Target, a MaoC-like domain-containing protein from Diplodia seriata: MFDIRPKHPPDFTHTLVPTPSLLFRYSALTFNAHAIHLDPHYCRTVEGHRNLLFHGPLSFSLLATLLQNNLPPGRRIAQLEYRNLAPLYCDEPVKLCGRKADTSPSNGKSGGKGDKYEVWAETPEGGLAVKGTAYVIAA

Starting binder, a nanobody of 117 residues: QVQLAESGGGLVQPGGSLRLSCSASGGLDGINYIGWYRQAPGKQRELVASILLSNGDPTNYADSVKGRFTISRDNVEKRVYLEMNNLKPEDTAVYYCNAYRRGTEYWGQGTQVTVSS

A model of the two together, with the target as the first chain:
């Protein structure tokens, strides 16, 4: 049911290991005190997760940052849509990935949405945890 | 800098057992994750088992090794072990230890496991 894997290699990546302090700070900044982000015992005994869950909106923010940091000068993200597909866990590596998807589409260059990029996050198993589509335009 | 060292690989008959060991220079301080990966010739590297070095030491296993492999930590020797039982020819691979310390990724050089009659 869930062996969804990336179809293409990334053009750029960044791997991070979320920490409990990162998750605490993000929960505080977003006023989200759900125990799945803060209490490992709750995660294991009530929810059946092996550790704290990484916030979906934080993964989105990090993918947007990765993409922006890998764009040519004078380019910006105009749209970014994403879906959460599998859990990501604190203390485990999260590989953030991006690629330029439309290397030469004729219908996307004049007056269109901009250049299309794909972004995603991989679990340590190499599966897709987050999948997103971005459109990039002149700043 | 952290240097990871694997040991315990070797040649074993099907149905046999091996115990791999991973150590880190300076011990396990600052390491919250150890993953064992393997790579067979012509295949991509895959996660075999992982352990979080936290309260309860939660573990995760690939489906292909569940019930046969056990990952554990030894706090006295500052090591992580992969106990491999009921080994099969398809377990033949180079096994690598992976860790992160303060966000930096480290890999060992690998240890060969060969399961053959």
């Amino acid at each position: 049911m869930f062996d969804i894997r990336p179809k293409h290699p990334p053009d750029f990546t960044h791997t991070l290991v979320p920490t409990p302090s990162l998750l605490f700070r993000y929960s505080a900044l977003t006023f989200n005190a759900h125990a799945i982000h803060l209490d490992p015992h709750y995660c294991r005994t009530v929810e059946g997760h092996r550790n704290l869950l990484f916030h979906g909106p934080l993964s989105f923010s990090l993918l947007a940052t990765l993409l922006q940091n890998n764009l040519p000068p004078g380019r910006r993200i105009a749209q970014l849509e994403y879906r959460n597909l599998a859990p990501l866990y604190c203390d485990e590596p999260v590989k953030l990935c991006g690629r330029k998807a439309d290397t030469s589409p004729s219908n996307g260059k004049s007056g269109g949405k901009g250049d299309k990029y794909e972004v995603w996050a991989e679990t340590p198993e190499g599966g897709l945890a987050v999948k997103g589509t971005a459109y990039v335009i002149a700043a | 800098q952290v240097q990871l060292a694997e040991s315990g690989g070797g040649l074993v008959q099907p149905g046999g057992s091996l115990r791999l060991s991973c150590s880190a220079s300076g011990g396990l301080d600052g390491i919250n994750y150890i993953g064992w990966y393997r790579q067979a010739p012509g295949k991509q590297r895959e996660l075999v088992a992982s352990i979080l070095l936290s309260n309860g030491d939660p573990t995760n296993y690939a489906d292909s090794v569940k019930g046969r492999f056990t990952i554990s930590r030894d706090n006295v020797e500052k090591r992580v072990y992969l106990e491999m039982n009921n080994l099969k020819p398809e377990d033949t691979a180079v096994y690598y230890c992976n860790a992160y310390r303060r966000g930096t990724e480290y890999w060992g050089q690998g240890t060969q496991v060969t399961v053959s009659s």

The site on the target consists mostly of loops and combines charged residues with small nonpolar surfaces. Its center is the stretch Asp91, Glu92 and Pro93, which meets Asn32 and Tyr33 from the binder's CDR1 and Leu52 from CDR2. On one side, CDR2 also reaches the target's Arg44, in a helix, and Arg50 and Asn51, in a loop. On the other, Tyr100 of CDR3 rests against the target's Thr15, Val17 and Pro93. The binder's framework takes part too, with Leu47 against the target's Pro124 and Glu125, and Asn60 touching Arg50 and hydrogen-bonding to Glu125.

All structures and binding outcomes here come from computed models of the complex, not from measurement. Each mutant is made from, and compared with, the best design so far, called the reference. Substitutions are always in the binder, whose residues are numbered sequentially rather than by an antibody scheme.

## Mutant 1: Tyr33Pro

In the starting design, Tyr33 of CDR1 lays its ring against the target's Glu92 and Pro93. Predicted binding by the Tyr33Pro mutant falls far behind that of the reference. The model finds no reliable placement for the binder, so there are no new contacts to inspect. Proline removes the broad aromatic face and restricts the backbone, and either effect could undo this central contact.

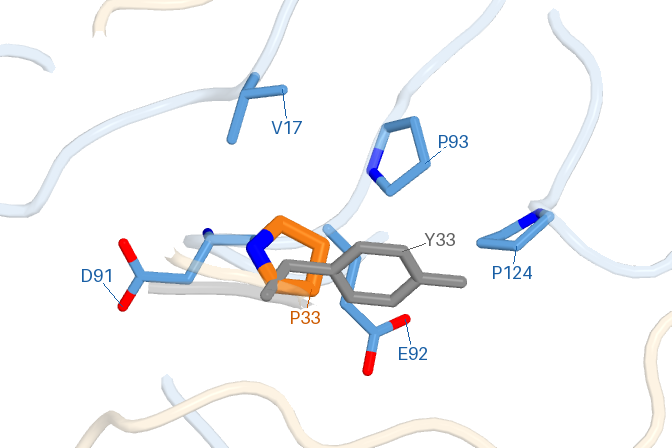
Tyr33Pro overlaid on the reference pose near the target's Asp91, Glu92 and Pro93, with the old side chain in gray, the new one in orange and target residues in blue. These views use one predicted model apiece and draw its polar contacts as dashes; the description keeps to bonds found in a majority of the models.

## Mutant 2: Gly103Asp

Gly103, in CDR3, has no consistent contact with the target. Following Gly103Asp, the complex is predicted to be much less stable, and its arrangement becomes uncertain. No lost contact explains this. Aspartate adds a charge and reduces backbone freedom, which CDR3 may tolerate poorly in this particular sequence.

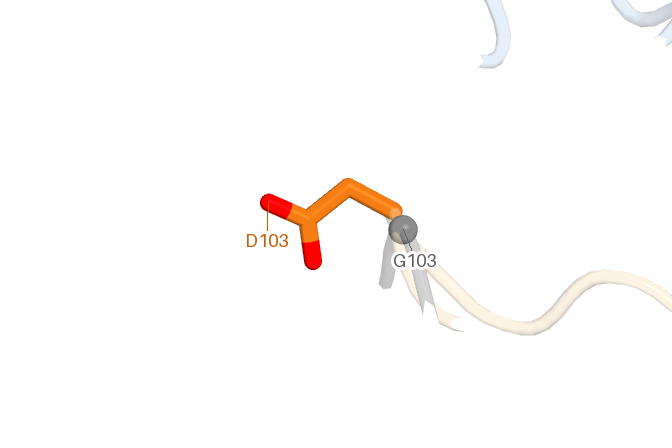
Gly103Asp overlaid on the reference pose, with no target residue near enough to be drawn.

## Mutant 3: Asn55Val

Asn55, in CDR2, makes a backbone hydrogen bond to the target's Arg44. For Asn55Val, the computed verdict on binding is strongly unfavorable, and no convincing bound pose emerges. A backbone bond does not call for a particular side chain, but it does depend on loop shape. Asparagine readily adopts turn conformations that β-branched valine resists, so the loop may be distorted.

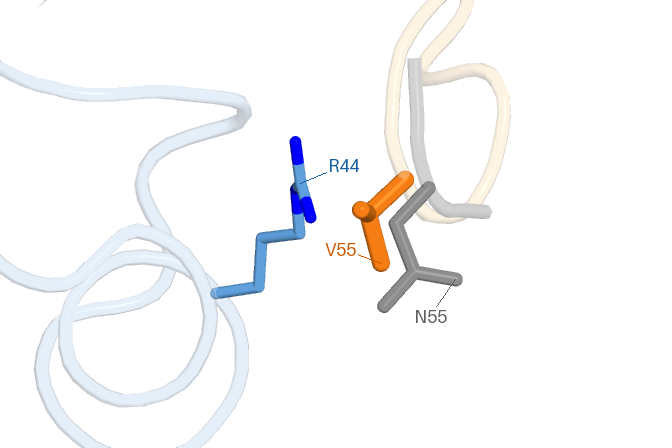
Asn55Val overlaid on the reference pose beside the target's Arg44.

## Mutant 4: Asn55Leu

Asn55Leu alters the same residue, with its backbone bond to the target's Arg44. Modelled binding trails that of the reference by a wide margin, again without a dependable pose. Leucine is not β-branched, so branching alone cannot account for both results. More likely, this position needs asparagine's polarity or its ease in forming turns.

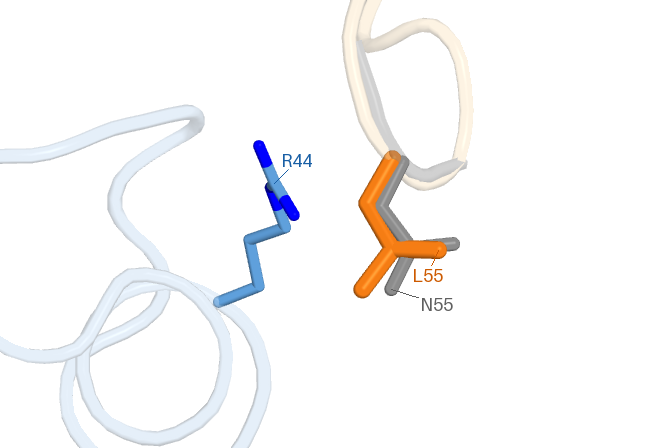
Asn55Leu overlaid on the reference pose next to the target's Arg44.

## Mutant 5: Tyr100Phe

Tyr100 of CDR3 covers the target's Thr15, Val17 and Pro93. After Tyr100Phe, the complex is predicted to be about as stable as before. Phenylalanine touches the same residues, which suggests that the ring does the work on this largely nonpolar patch and the hydroxyl adds little. The starting design remains the reference.

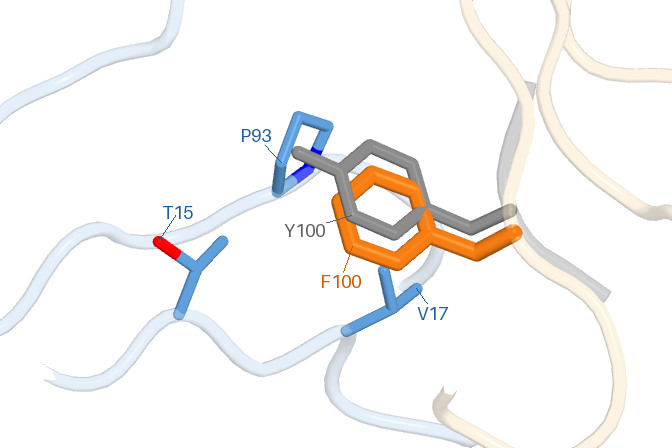
Tyr100Phe against the target's Thr15, Val17 and Pro93.

## Mutant 6: Leu52Thr

Leu52, in CDR2, sits against the target's Asn51, Asp91 and Glu92. The predicted effect of Leu52Thr on binding is favorable. Threonine keeps only the contact with Asp91, while the binder's Pro58 now reaches Asn51. A smaller, polar side chain probably suits these polar and acidic neighbors better than leucine, and may let CDR2 settle differently. This mutant becomes the reference.

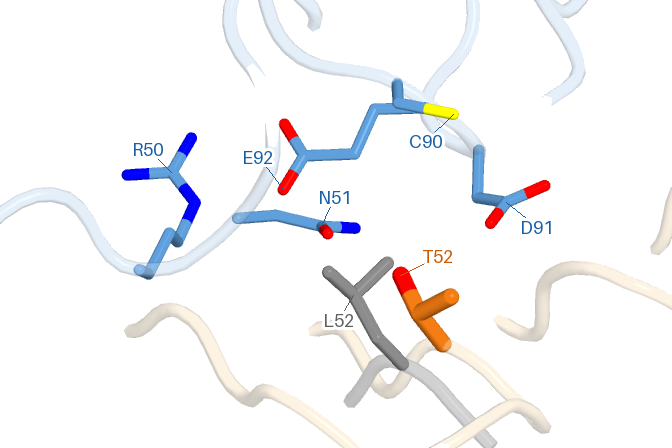
Leu52Thr among the target's Asn51, Asp91 and Glu92.

## Mutant 7: Pro58Ile/Arg102Asp

Pro58 of CDR2 now lies against the target's Arg50 and Asn51, whereas Arg102 of CDR3 makes no persistent contact. Predicted binding by Pro58Ile/Arg102Asp surpasses that of the reference. Ile58 keeps proline's partners, Asp102 also stays clear of the target, and the binder's Ser54 gains a hydrogen bond to the target's Asp91. Removing proline may relax CDR2, and the charge reversal may act indirectly, but their contributions cannot be separated. Both substitutions are carried forward.

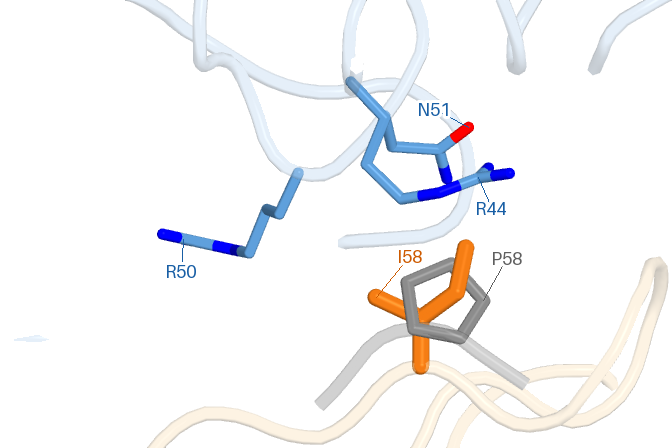
Pro58Ile near the target's Arg44, Arg50 and Asn51.

## Mutant 8: Ile58Pro/Tyr100Ser

Ile58 contacts the target's Arg50 and Asn51, and Tyr100 covers Thr15, Val17 and Pro93. Following Ile58Pro/Tyr100Ser, the modelled complex is far less stable, and the binder cannot be placed with confidence. Earlier designs docked with Pro58, so suspicion falls on serine, which is too small to cover the nonpolar patch. The paired change leaves that unproven.

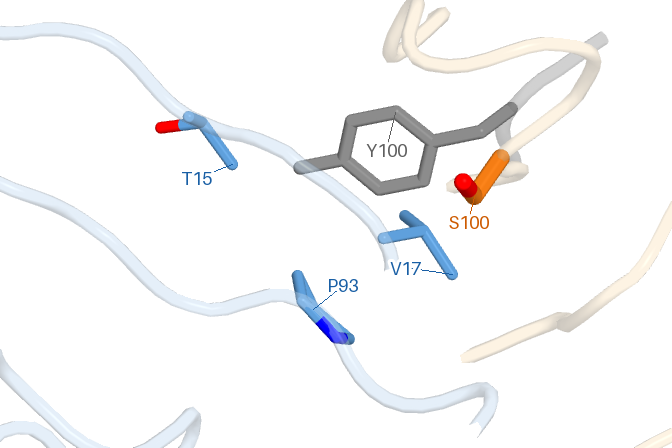
Tyr100Ser overlaid on the reference pose by the target's Thr15, Val17 and Pro93.

## Mutant 9: Tyr33Lys/Ile58Trp

In this reference, Tyr33 touches the target's Asp91, Glu92 and Pro93, while Ile58 meets Arg50 and Asn51. For Tyr33Lys/Ile58Trp, the predicted verdict is strongly unfavorable, with no trustworthy pose. Lysine complements the nearby acids in charge but lacks a flat face for Pro93, and tryptophan may crowd the Arg50 loop. Either or both could be responsible.

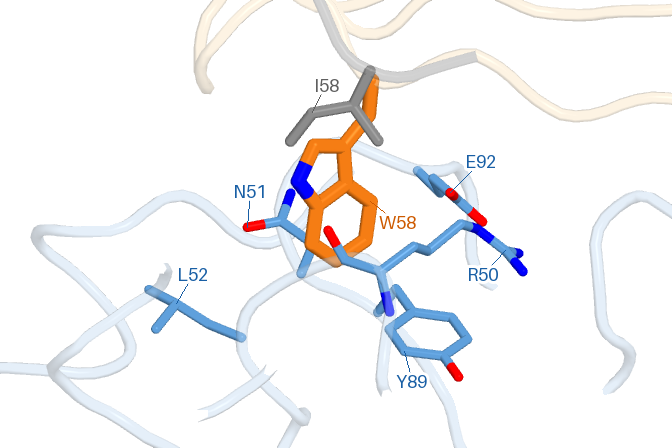
Ile58Trp overlaid on the reference pose near the target's Arg50, Asn51, Tyr89 and Glu92.

## Mutant 10: Asn32Arg/Tyr33His

Asn32 only grazes the target's Asp91, and its neighbor Tyr33 lies along Asp91, Glu92 and Pro93. Computed binding by Asn32Arg/Tyr33His is much weaker than that of the reference. Yet Arg32 forms a salt bridge with Asp91, and His33 keeps tyrosine's partners while adding a hydrogen bond to the Asp91 backbone. These contacts do not explain the decline. The new polar bonds may fail to repay the cost of shedding water, or the smaller ring may cover the surface less well.

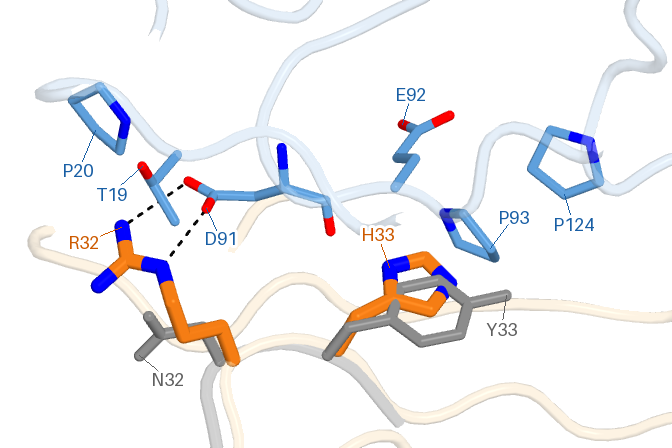
Asn32Arg/Tyr33His facing the target's Asp91, Glu92 and Pro93.

## Mutant 11: Tyr100Arg

Tyr100 still occupies the patch formed by the target's Thr15, Val17 and Pro93. With Tyr100Arg, the complex is predicted to be less stable. The binder adopts a different pose, in which Arg100 touches the target's Thr19, hydrogen-bonds to the Pro18 backbone and forms a salt bridge with Asp91. Arginine finds polar partners, but they apparently do not compensate for abandoning the patch that either aromatic ring covers.

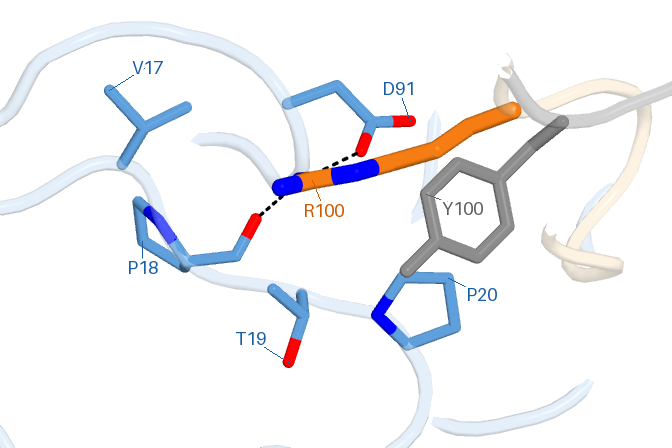
Tyr100Arg, with the reference binder overlaid on the new pose, near the target's Pro18, Thr19 and Asp91.

## Mutant 12: Thr52Ile/Thr59Leu

Within CDR2, Thr52 rests on the target's Asp91 and Thr59 just brushes Arg50. The modelled verdict on Thr52Ile/Thr59Leu is unfavorable. Both new side chains keep those contacts, but the hydrogen bond from the binder's Ser54 to Asp91 disappears. The result agrees with the earlier preference for threonine over leucine at position 52, although Leu59 may share the blame.

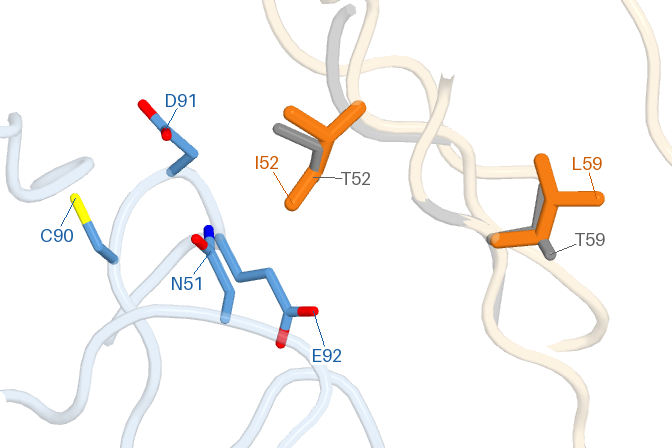
Thr52Ile/Thr59Leu, with the target's Asn51, Cys90, Asp91 and Glu92 shown.

## Mutant 13: Gly103Asp

Gly103 still has no regular partner on the target, and Gly103Asp is now made in a binder carrying Thr52, Ile58 and Asp102. Predicted binding exceeds that of the reference. Asp103 lies against the target's Leu16 and hydrogen-bonds to the Val17 backbone, while the binder's Asn32 sits more closely on Asp91.

The same substitution was strongly unfavorable in the starting design, so its effect depends on the surrounding sequence. The intervening changes, perhaps including the charge reversal next door, may position CDR3 so that aspartate can reach the target's backbone. This mutant becomes the reference.

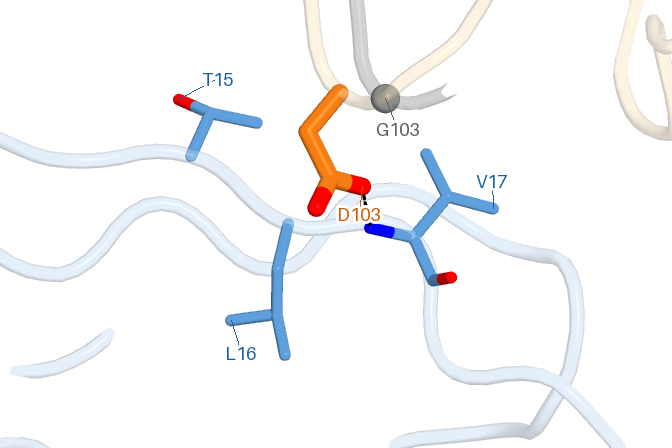
Gly103Asp alongside the target's Thr15, Leu16 and Val17.

## Mutant 14: Ile58Gln

Ile58 lies against the target's Arg50 and Asn51. Following Ile58Gln, the predicted stability of the complex is essentially unchanged. Glutamine instead touches and hydrogen-bonds to the target's Arg44, and the binder's Ser54 gains a backbone hydrogen bond to Asp91. One set of interactions seems to substitute for the other, and the reference keeps Ile58.

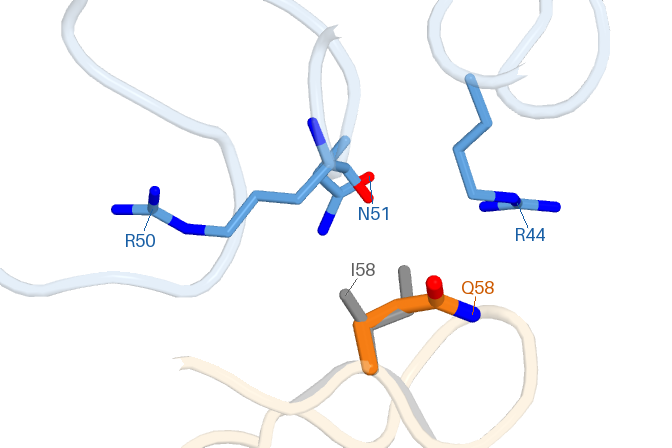
Ile58Gln near the target's Arg44, Arg50 and Asn51.

## Mutant 15: Tyr33Phe

Tyr33 here contacts the target's Glu92 and Pro93. For Tyr33Phe, the predicted effect on binding is unfavorable. Phenylalanine keeps both partners and also reaches the target's Pro124, so the contacts offer no clear explanation. The hydroxyl may help to orient the ring or keep it compatible with its acidic surroundings. Unlike position 100, this position distinguishes between the two aromatics.

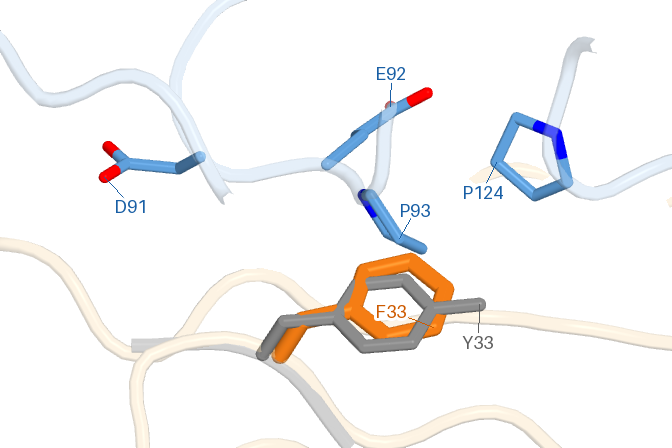
Tyr33Phe beside the target's Glu92, Pro93 and Pro124.

## What the target asks of a binder

The best design is mutant 13, which differs from the start by Leu52Thr/Pro58Ile/Arg102Asp/Gly103Asp. Its interface is modelled with confidence, and its predicted binding is far better than that of the starting nanobody.

Final binder: QVQLAESGGGLVQPGGSLRLSCSASGGLDGINYIGWYRQAPGKQRELVASITLSNGDITNYADSVKGRFTISRDNVEKRVYLEMNNLKPEDTAVYYCNAYRDDTEYWGQGTQVTVSS

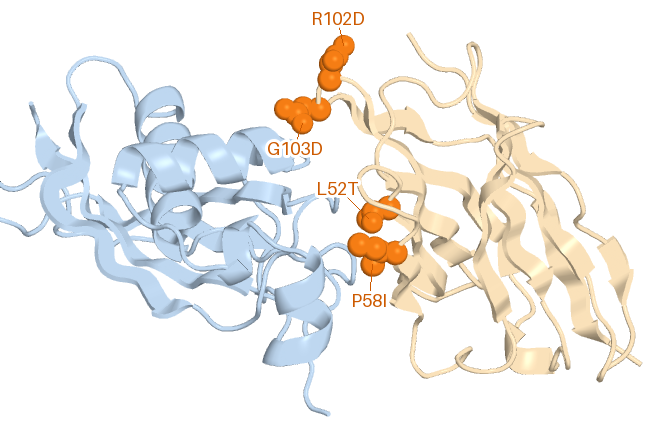
The whole final complex, with the target in pale blue, the binder in pale orange and the side chains that differ from the start as orange spheres.

The predictions favor two aromatic side chains around the target's Pro93. Binder position 33 does best with tyrosine, while position 100 accepts tyrosine or phenylalanine over Thr15 and Val17. Around the target's Asp91, they favor small polar residues, with Thr52 and Asn32 in contact and Ser54 supplying a hydrogen bond.

At the edges, position 58 accepts isoleucine against the target's Arg50 and Asn51, or glutamine directed toward Arg44. Asp103 extends the interface to Leu16 and the Val17 backbone, but is favored only in the binder that already has Thr52, Ile58 and Asp102. The framework contacts of Leu47 and Asn60 around the target's Pro124, Glu125 and Arg50 persist, although neither residue was varied.

The predictions argue against losing either aromatic ring, replacing Asn55 with an aliphatic residue, or placing a larger hydrophobic side chain at position 52. They also give no support to adding positive charge simply because the center of the site is acidic, since both mutants that gain a salt bridge to Asp91 are predicted to bind less well.